A serine at the start of a helix, set in an acidic Asp-Ser-Val-Asp stretch, marked the site on this bacterial acyl carrier protein. In this family, that serine normally bears the phosphopantetheine arm that holds acyl chains.

The target sequence: MSEDIGVADRVVALLTQRLGILPEMVKPTAELAEDLGVDSVDAVEFTLGLEREFNVALPDQVIADVRTVQDVIDLVRERTRALSEAGRG

The starting antibody Fv: VH: QVQLVQSGAEVKETGESLNISCKVSGNSSTGKYFSWVRQMPGNGLEWMGRINPDNSRTNYRPSFQGHVTISADKSTSTAYLQWRSLKASDTAMYYCARLTRVELAGRFPYYLLLIWGQGTMVTVSS VL: EIVMTQSPLTLPVTPGAPASISCRSSQSLHFVMFGDFLDWYLQKPGQSPQLLIYLVSNRASGVPDRFSGSGSGTDFTLKISRVEAEDVGVYYCMQRLRGYDFGQGTRLEIK

All structures and outcomes here were computed, so calling a mutant better or worse reflects a predicted interface and no measured affinity. HC and LC denote the antibody's heavy and light chains, each numbered sequentially, and residues without either label belong to the target.

In the starting model, HC R50 formed salt bridges with D39 and D42, and HC R57 also paired with D42. HC F108 lay among L32, A33, V38, D39 and A43, while HC P109 hydrogen-bonded to S40, backbone to backbone. The LC loops covered S40, V44, L48 and D60. This design served as the initial running best.

HC Y33N + LC R96E + LC G99A was predicted to be strongly deleterious. No reliable pose emerged. HC Y33 had hydrogen-bonded to the G37 backbone and LC R96 to S40, while LC G99 only grazed V41. Asparagine may have been too short, or glutamate unwelcome near an acidic site, but the effects could not be separated.

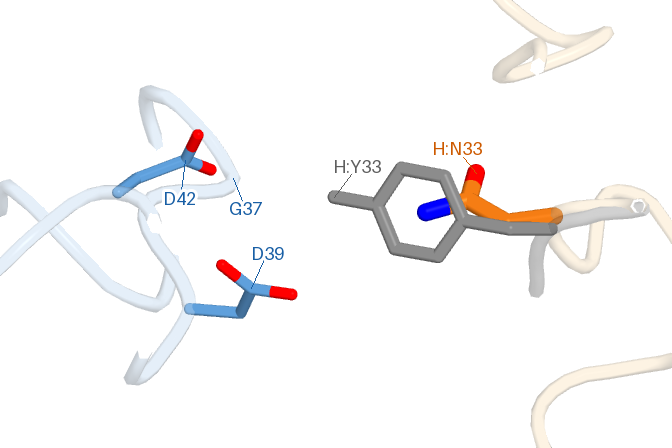
HC Y33N, laid onto the earlier pose near G37, D39 and D42, with the old side chain gray, the new one orange and target residues blue. In every panel, a dashed line is a polar contact in that particular model; the discussion ignores those that don't recur across predictions.

HC P109Y + LC F31A + LC M33H scored far below the running best. It too could not be docked with confidence. Replacing the proline may have reshaped the backbone that met S40, and alanine removed the LC F31 ring from V44. LC M33 had made no lasting contact.

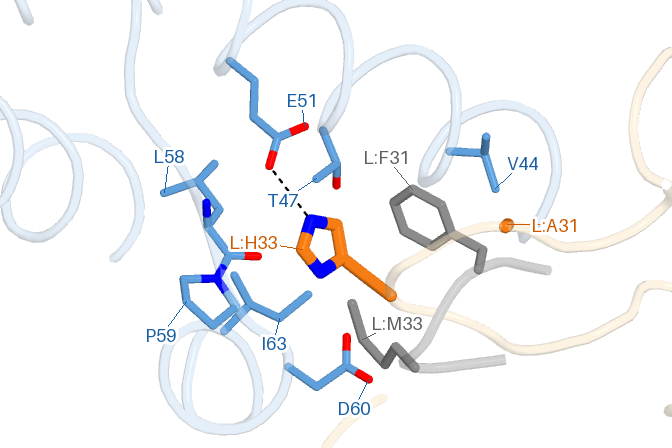
LC M33H and LC F31A with V44, D60 and I63.

With LC V32E + LC F34Y + LC R98L, computed binding went up, and this mutant became the running best. LC L98 touched both V44 and L48, where arginine had reached only L48, a plausible fit for a nonpolar helix face. LC E32 hydrogen-bonded to D60 through its own backbone, and LC Y34 brushed S40. No single edit could be credited.

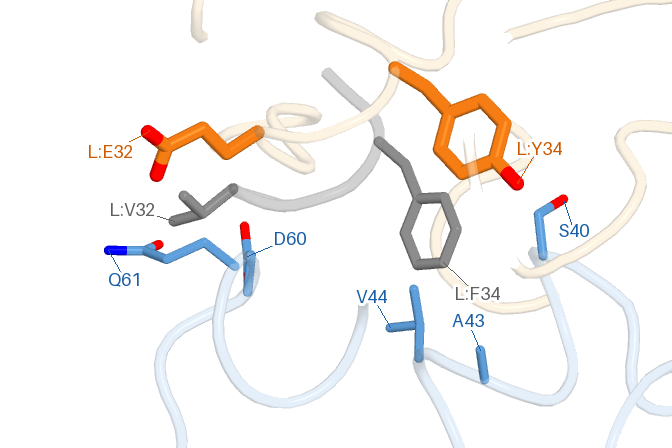
LC V32E and LC F34Y with S40, V44, D60 and Q61.

HC F108Y + LC E32F came out behind in the prediction. The tyrosine hydrogen-bonded to the I63 backbone and reached A33 and A64, but left L32. LC F32 kept the backbone bond to D60 and lay against D60 and Q61. The added contacts brought no benefit, perhaps because a hydroxyl suited the largely nonpolar pocket poorly.

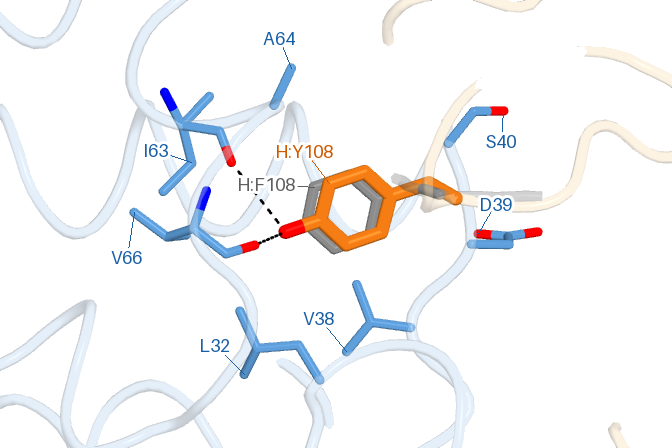
HC F108Y with L32, V38, I63 and A64.

HC R57M + HC P109V + LC F31W sent computed binding sharply down. The pose became uncertain. Methionine could reproduce neither the HC R57 salt bridge to D42 nor its hydrogen bonds to the L19 and G37 backbones. However, the proline at S40 and the ring against V44, D60 and I63 had changed as well.

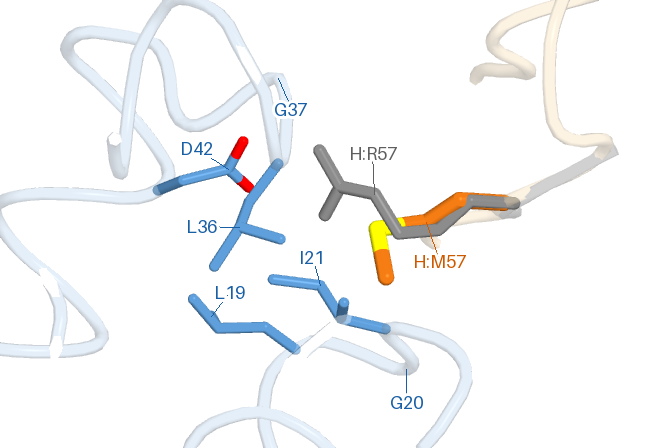
HC R57M, laid onto the earlier pose near L19, G37 and D42.

HC R50K + HC R57K + HC R107P fell far behind in the prediction. HC K50 hardly reached D39 or D42, and HC K57 kept the D42 salt bridge but lost the backbone bonds and the contacts with G20 and I21. HC P107 touched A64 instead of R67. Both lysines preserved the charge, suggesting that arginine's reach and broad hydrogen-bonding group mattered.

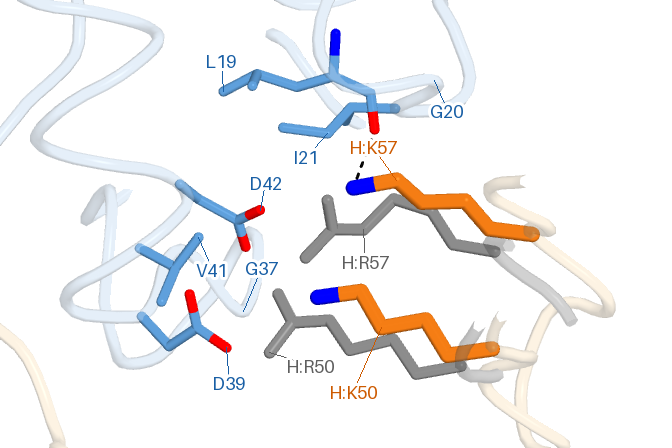
HC R57K and HC R50K with L19, G37, D39 and D42.

LC F37Y + LC L98K + LC Y100Q was predicted to be neutral and was not kept. LC Y37 still rested on S40, and LC K98 on V44 and L48, presumably using its aliphatic stem much as leucine would. LC Q100 gave up only a glancing contact with V41.

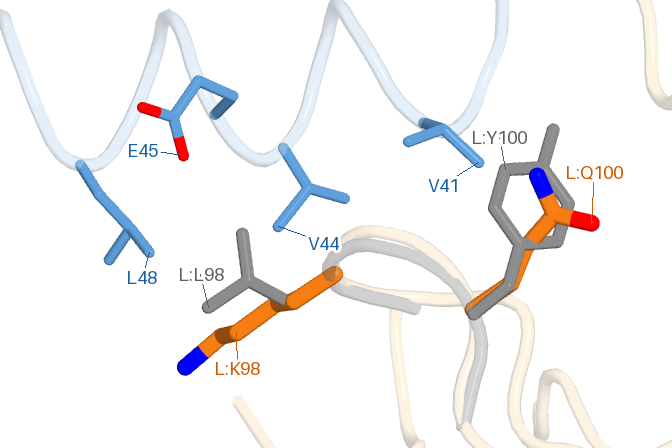
LC L98K and LC Y100Q with V41, V44 and L48.

HC Y110K + LC R96N was predicted to be beneficial, and both edits were carried forward. LC N96 lost arginine's hydrogen bond to S40 and only skimmed V41, while HC K110 remained as marginal to S40 as the tyrosine had been. These contacts did not explain the gain, though the lost bond was evidently dispensable here.

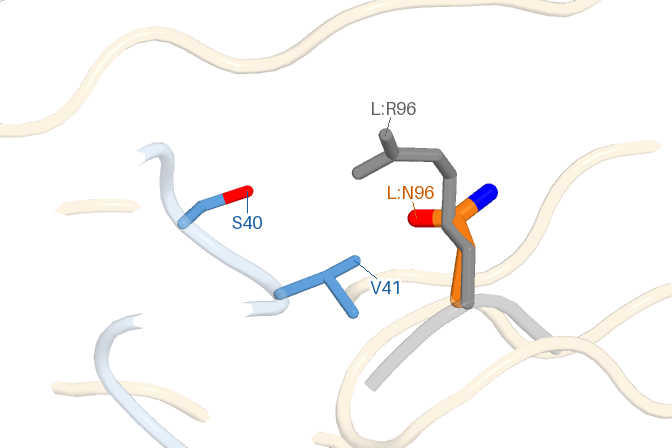
LC R96N with S40 and V41.

HC L104T + HC L113M + LC L97F scored above the running best and replaced it. Neither HC position touched the target consistently, before or after. LC F97 stayed on V44, possibly covering it better with a broad ring, and LC Y34 settled against S40. Indirect effects of the HC edits remained possible.

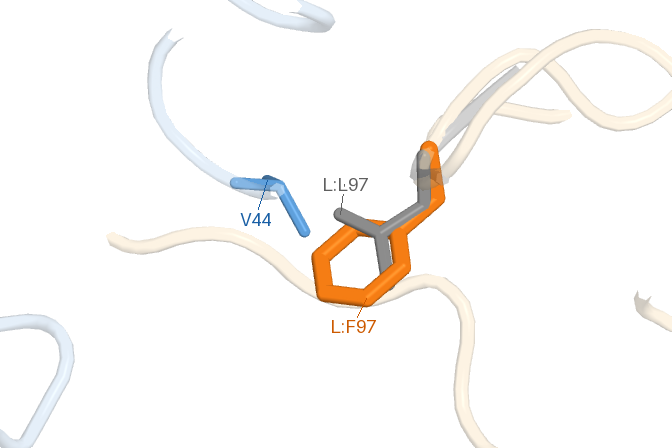
LC L97F with V44.

For HC R57Y + LC N96Y, computed binding went down steeply. HC Y57 hydrogen-bonded to the R18 backbone and touched L19 and G20, but the D42 salt bridge and the bonds to L19 and G37 were gone. LC Y96 leaned on V41, and HC K110 bonded to S40. These gains apparently could not replace the arginine's network.

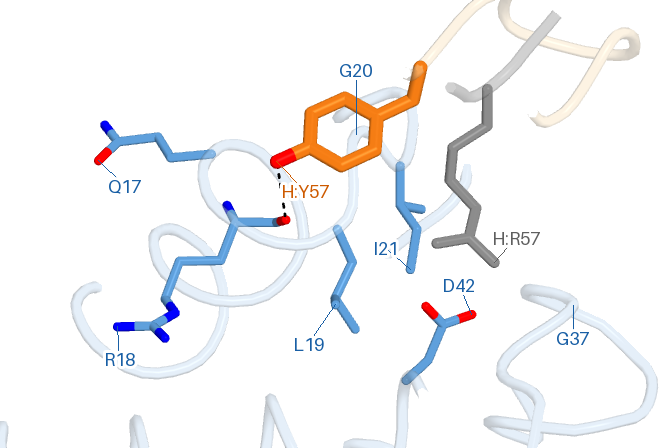
HC R57Y with R18, L19, G20 and D42.

HC R101K + HC L114E + LC F31L scored level with the running best, which stayed in place. Both HC positions remained without stable target contacts. LC L31 touched I63 where phenylalanine had touched D60, suggesting that a smaller hydrophobic side chain could serve there.

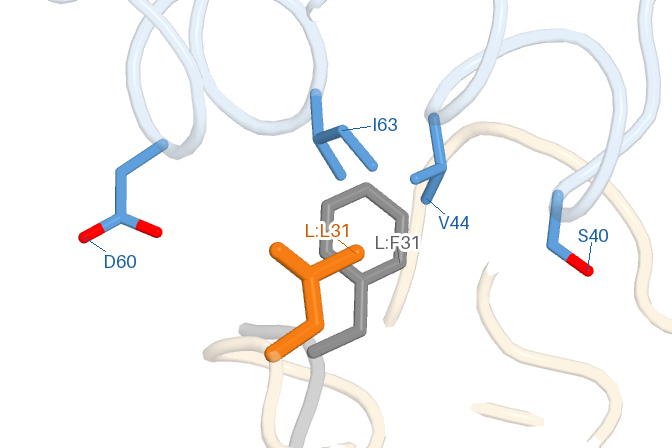
LC F31L with V44, D60 and I63.

LC M33W + LC N96L was predicted to be deleterious. Tryptophan rested on A64, which methionine had only brushed, and LC L96 stayed as peripheral to V41 as asparagine. The contacts offered no clear reason for the decline.

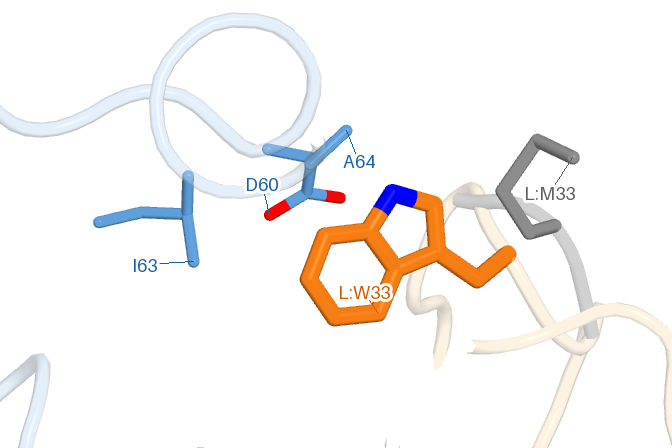
LC M33W with D60, I63 and A64.

HC R107W + HC F108Y + LC L98I scored well below the running best, a large drop. HC W107 lay against D65 and R67 without arginine's hydrogen bond to the V66 backbone, and relieving the like-charge pairing with R67 did not rescue the mutant. HC Y108 kept its pocket neighbours and added S40, while LC I98 lost E45. Both mutants carrying HC F108Y had fallen behind, although neither isolated it.

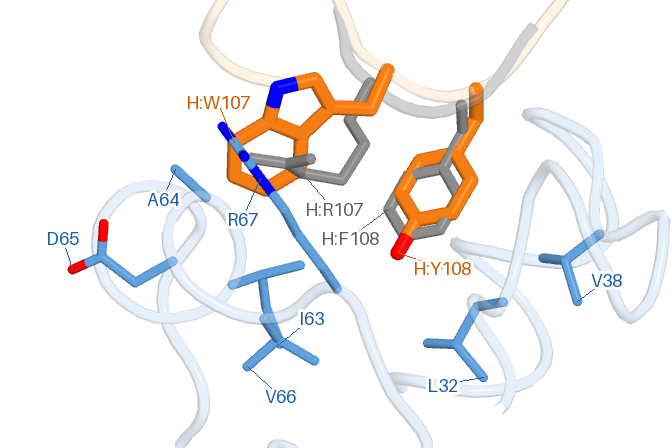
HC F108Y and HC R107W with L32, V38, V66 and R67.

HC K110N + LC F37A + LC G99I lowered computed binding. HC N110 gained a hydrogen bond to S40, but LC A37 no longer reached that serine. LC I99 still only grazed V41, and LC Y100 lost its contact there. Since tyrosine had been tolerated at LC 37, removing the ring was a plausible cause.

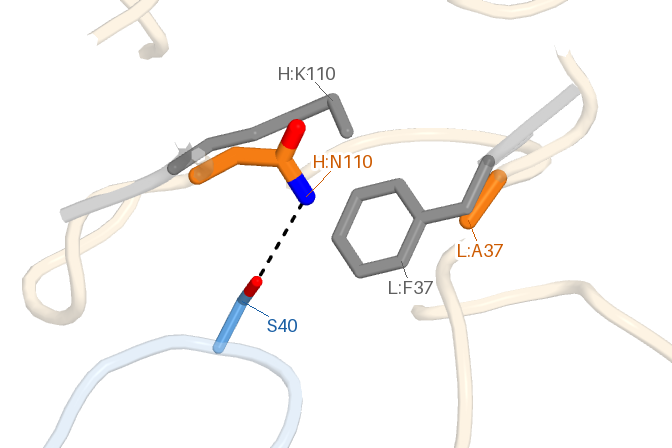
HC K110N and LC F37A with S40.

HC R101K + HC R107P + LC F31L left computed binding essentially unchanged and was not adopted. HC K101 stayed out of contact, and LC L31 rested on D60. HC P107 gave up V66 and R67 for slight contact with A33 and A64. This tolerance suggested that the lysines at HC 50 and 57 had driven the earlier loss involving this proline.

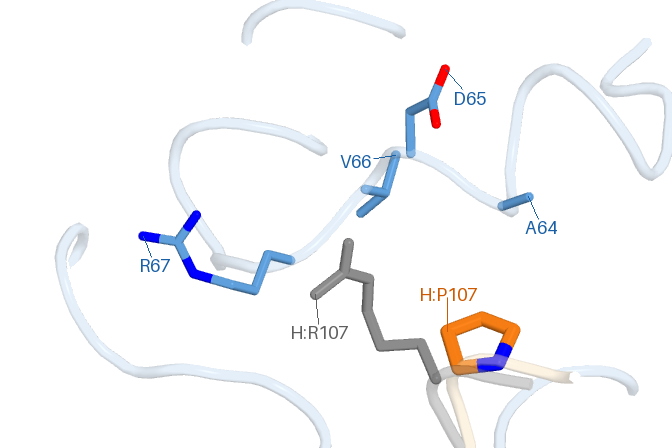
HC R107P with A64, V66 and R67.

HC R57K + HC T104P + HC K110L came out behind the running best in the prediction. HC K57 retained the D42 salt bridge and touched L19, but again lacked the backbone hydrogen bonds. HC P104 made no lasting contact and HC L110 only skimmed S40, leaving the lysine as the likeliest cause.

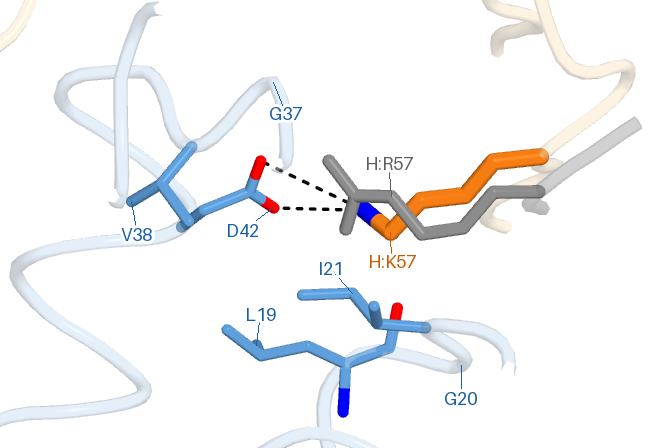
HC R57K with L19, G37 and D42.

The overall best design carried HC L104T + HC Y110K + HC L113M + LC V32E + LC F34Y + LC R96N + LC L97F + LC R98L. It scored far above the start, with a confidently predicted interface.

Its sequence: VH: QVQLVQSGAEVKETGESLNISCKVSGNSSTGKYFSWVRQMPGNGLEWMGRINPDNSRTNYRPSFQGHVTISADKSTSTAYLQWRSLKASDTAMYYCARLTRVETAGRFPKYLMLIWGQGTMVTVSS VL: EIVMTQSPLTLPVTPGAPASISCRSSQSLHFEMYGDFLDWYLQKPGQSPQLLIYLVSNRASGVPDRFSGSGSGTDFTLKISRVEAEDVGVYYCMQNFLGYDFGQGTRLEIK

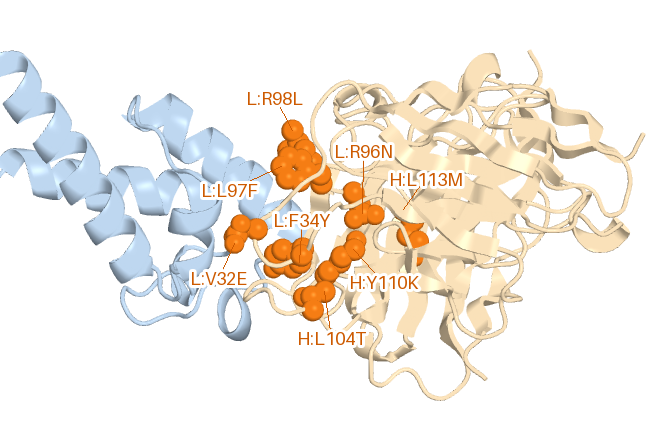
The whole final complex, with the target pale blue, the binder pale orange and side chains that differ from the start as orange spheres.

The predictions favored arginines at HC 50 and 57 facing the acidic pair D39 and D42, with HC R57 also bonding to the L19 and G37 backbones. Every mutant replacing HC R57 fell behind, even with lysine. The best models also kept HC Y33 at G37, HC F108 among L32, V38 and A43, and HC P109 bonded to the S40 backbone.

On the light chain, the predictions favored aromatic rings at LC 34 and 37 beside S40, a small polar residue at LC 96, and nonpolar surface at LC 97 and 98 over V44 and L48. Leucine at LC 31, lysine at LC 98 and proline at HC 107 were tolerated. Because edits came in groups, these preferences remained inferences. The results argued against replacing the arginines at D42, adding a hydroxyl at HC 108, removing the LC 37 ring, or assuming that an extra hydrogen bond would improve predicted binding.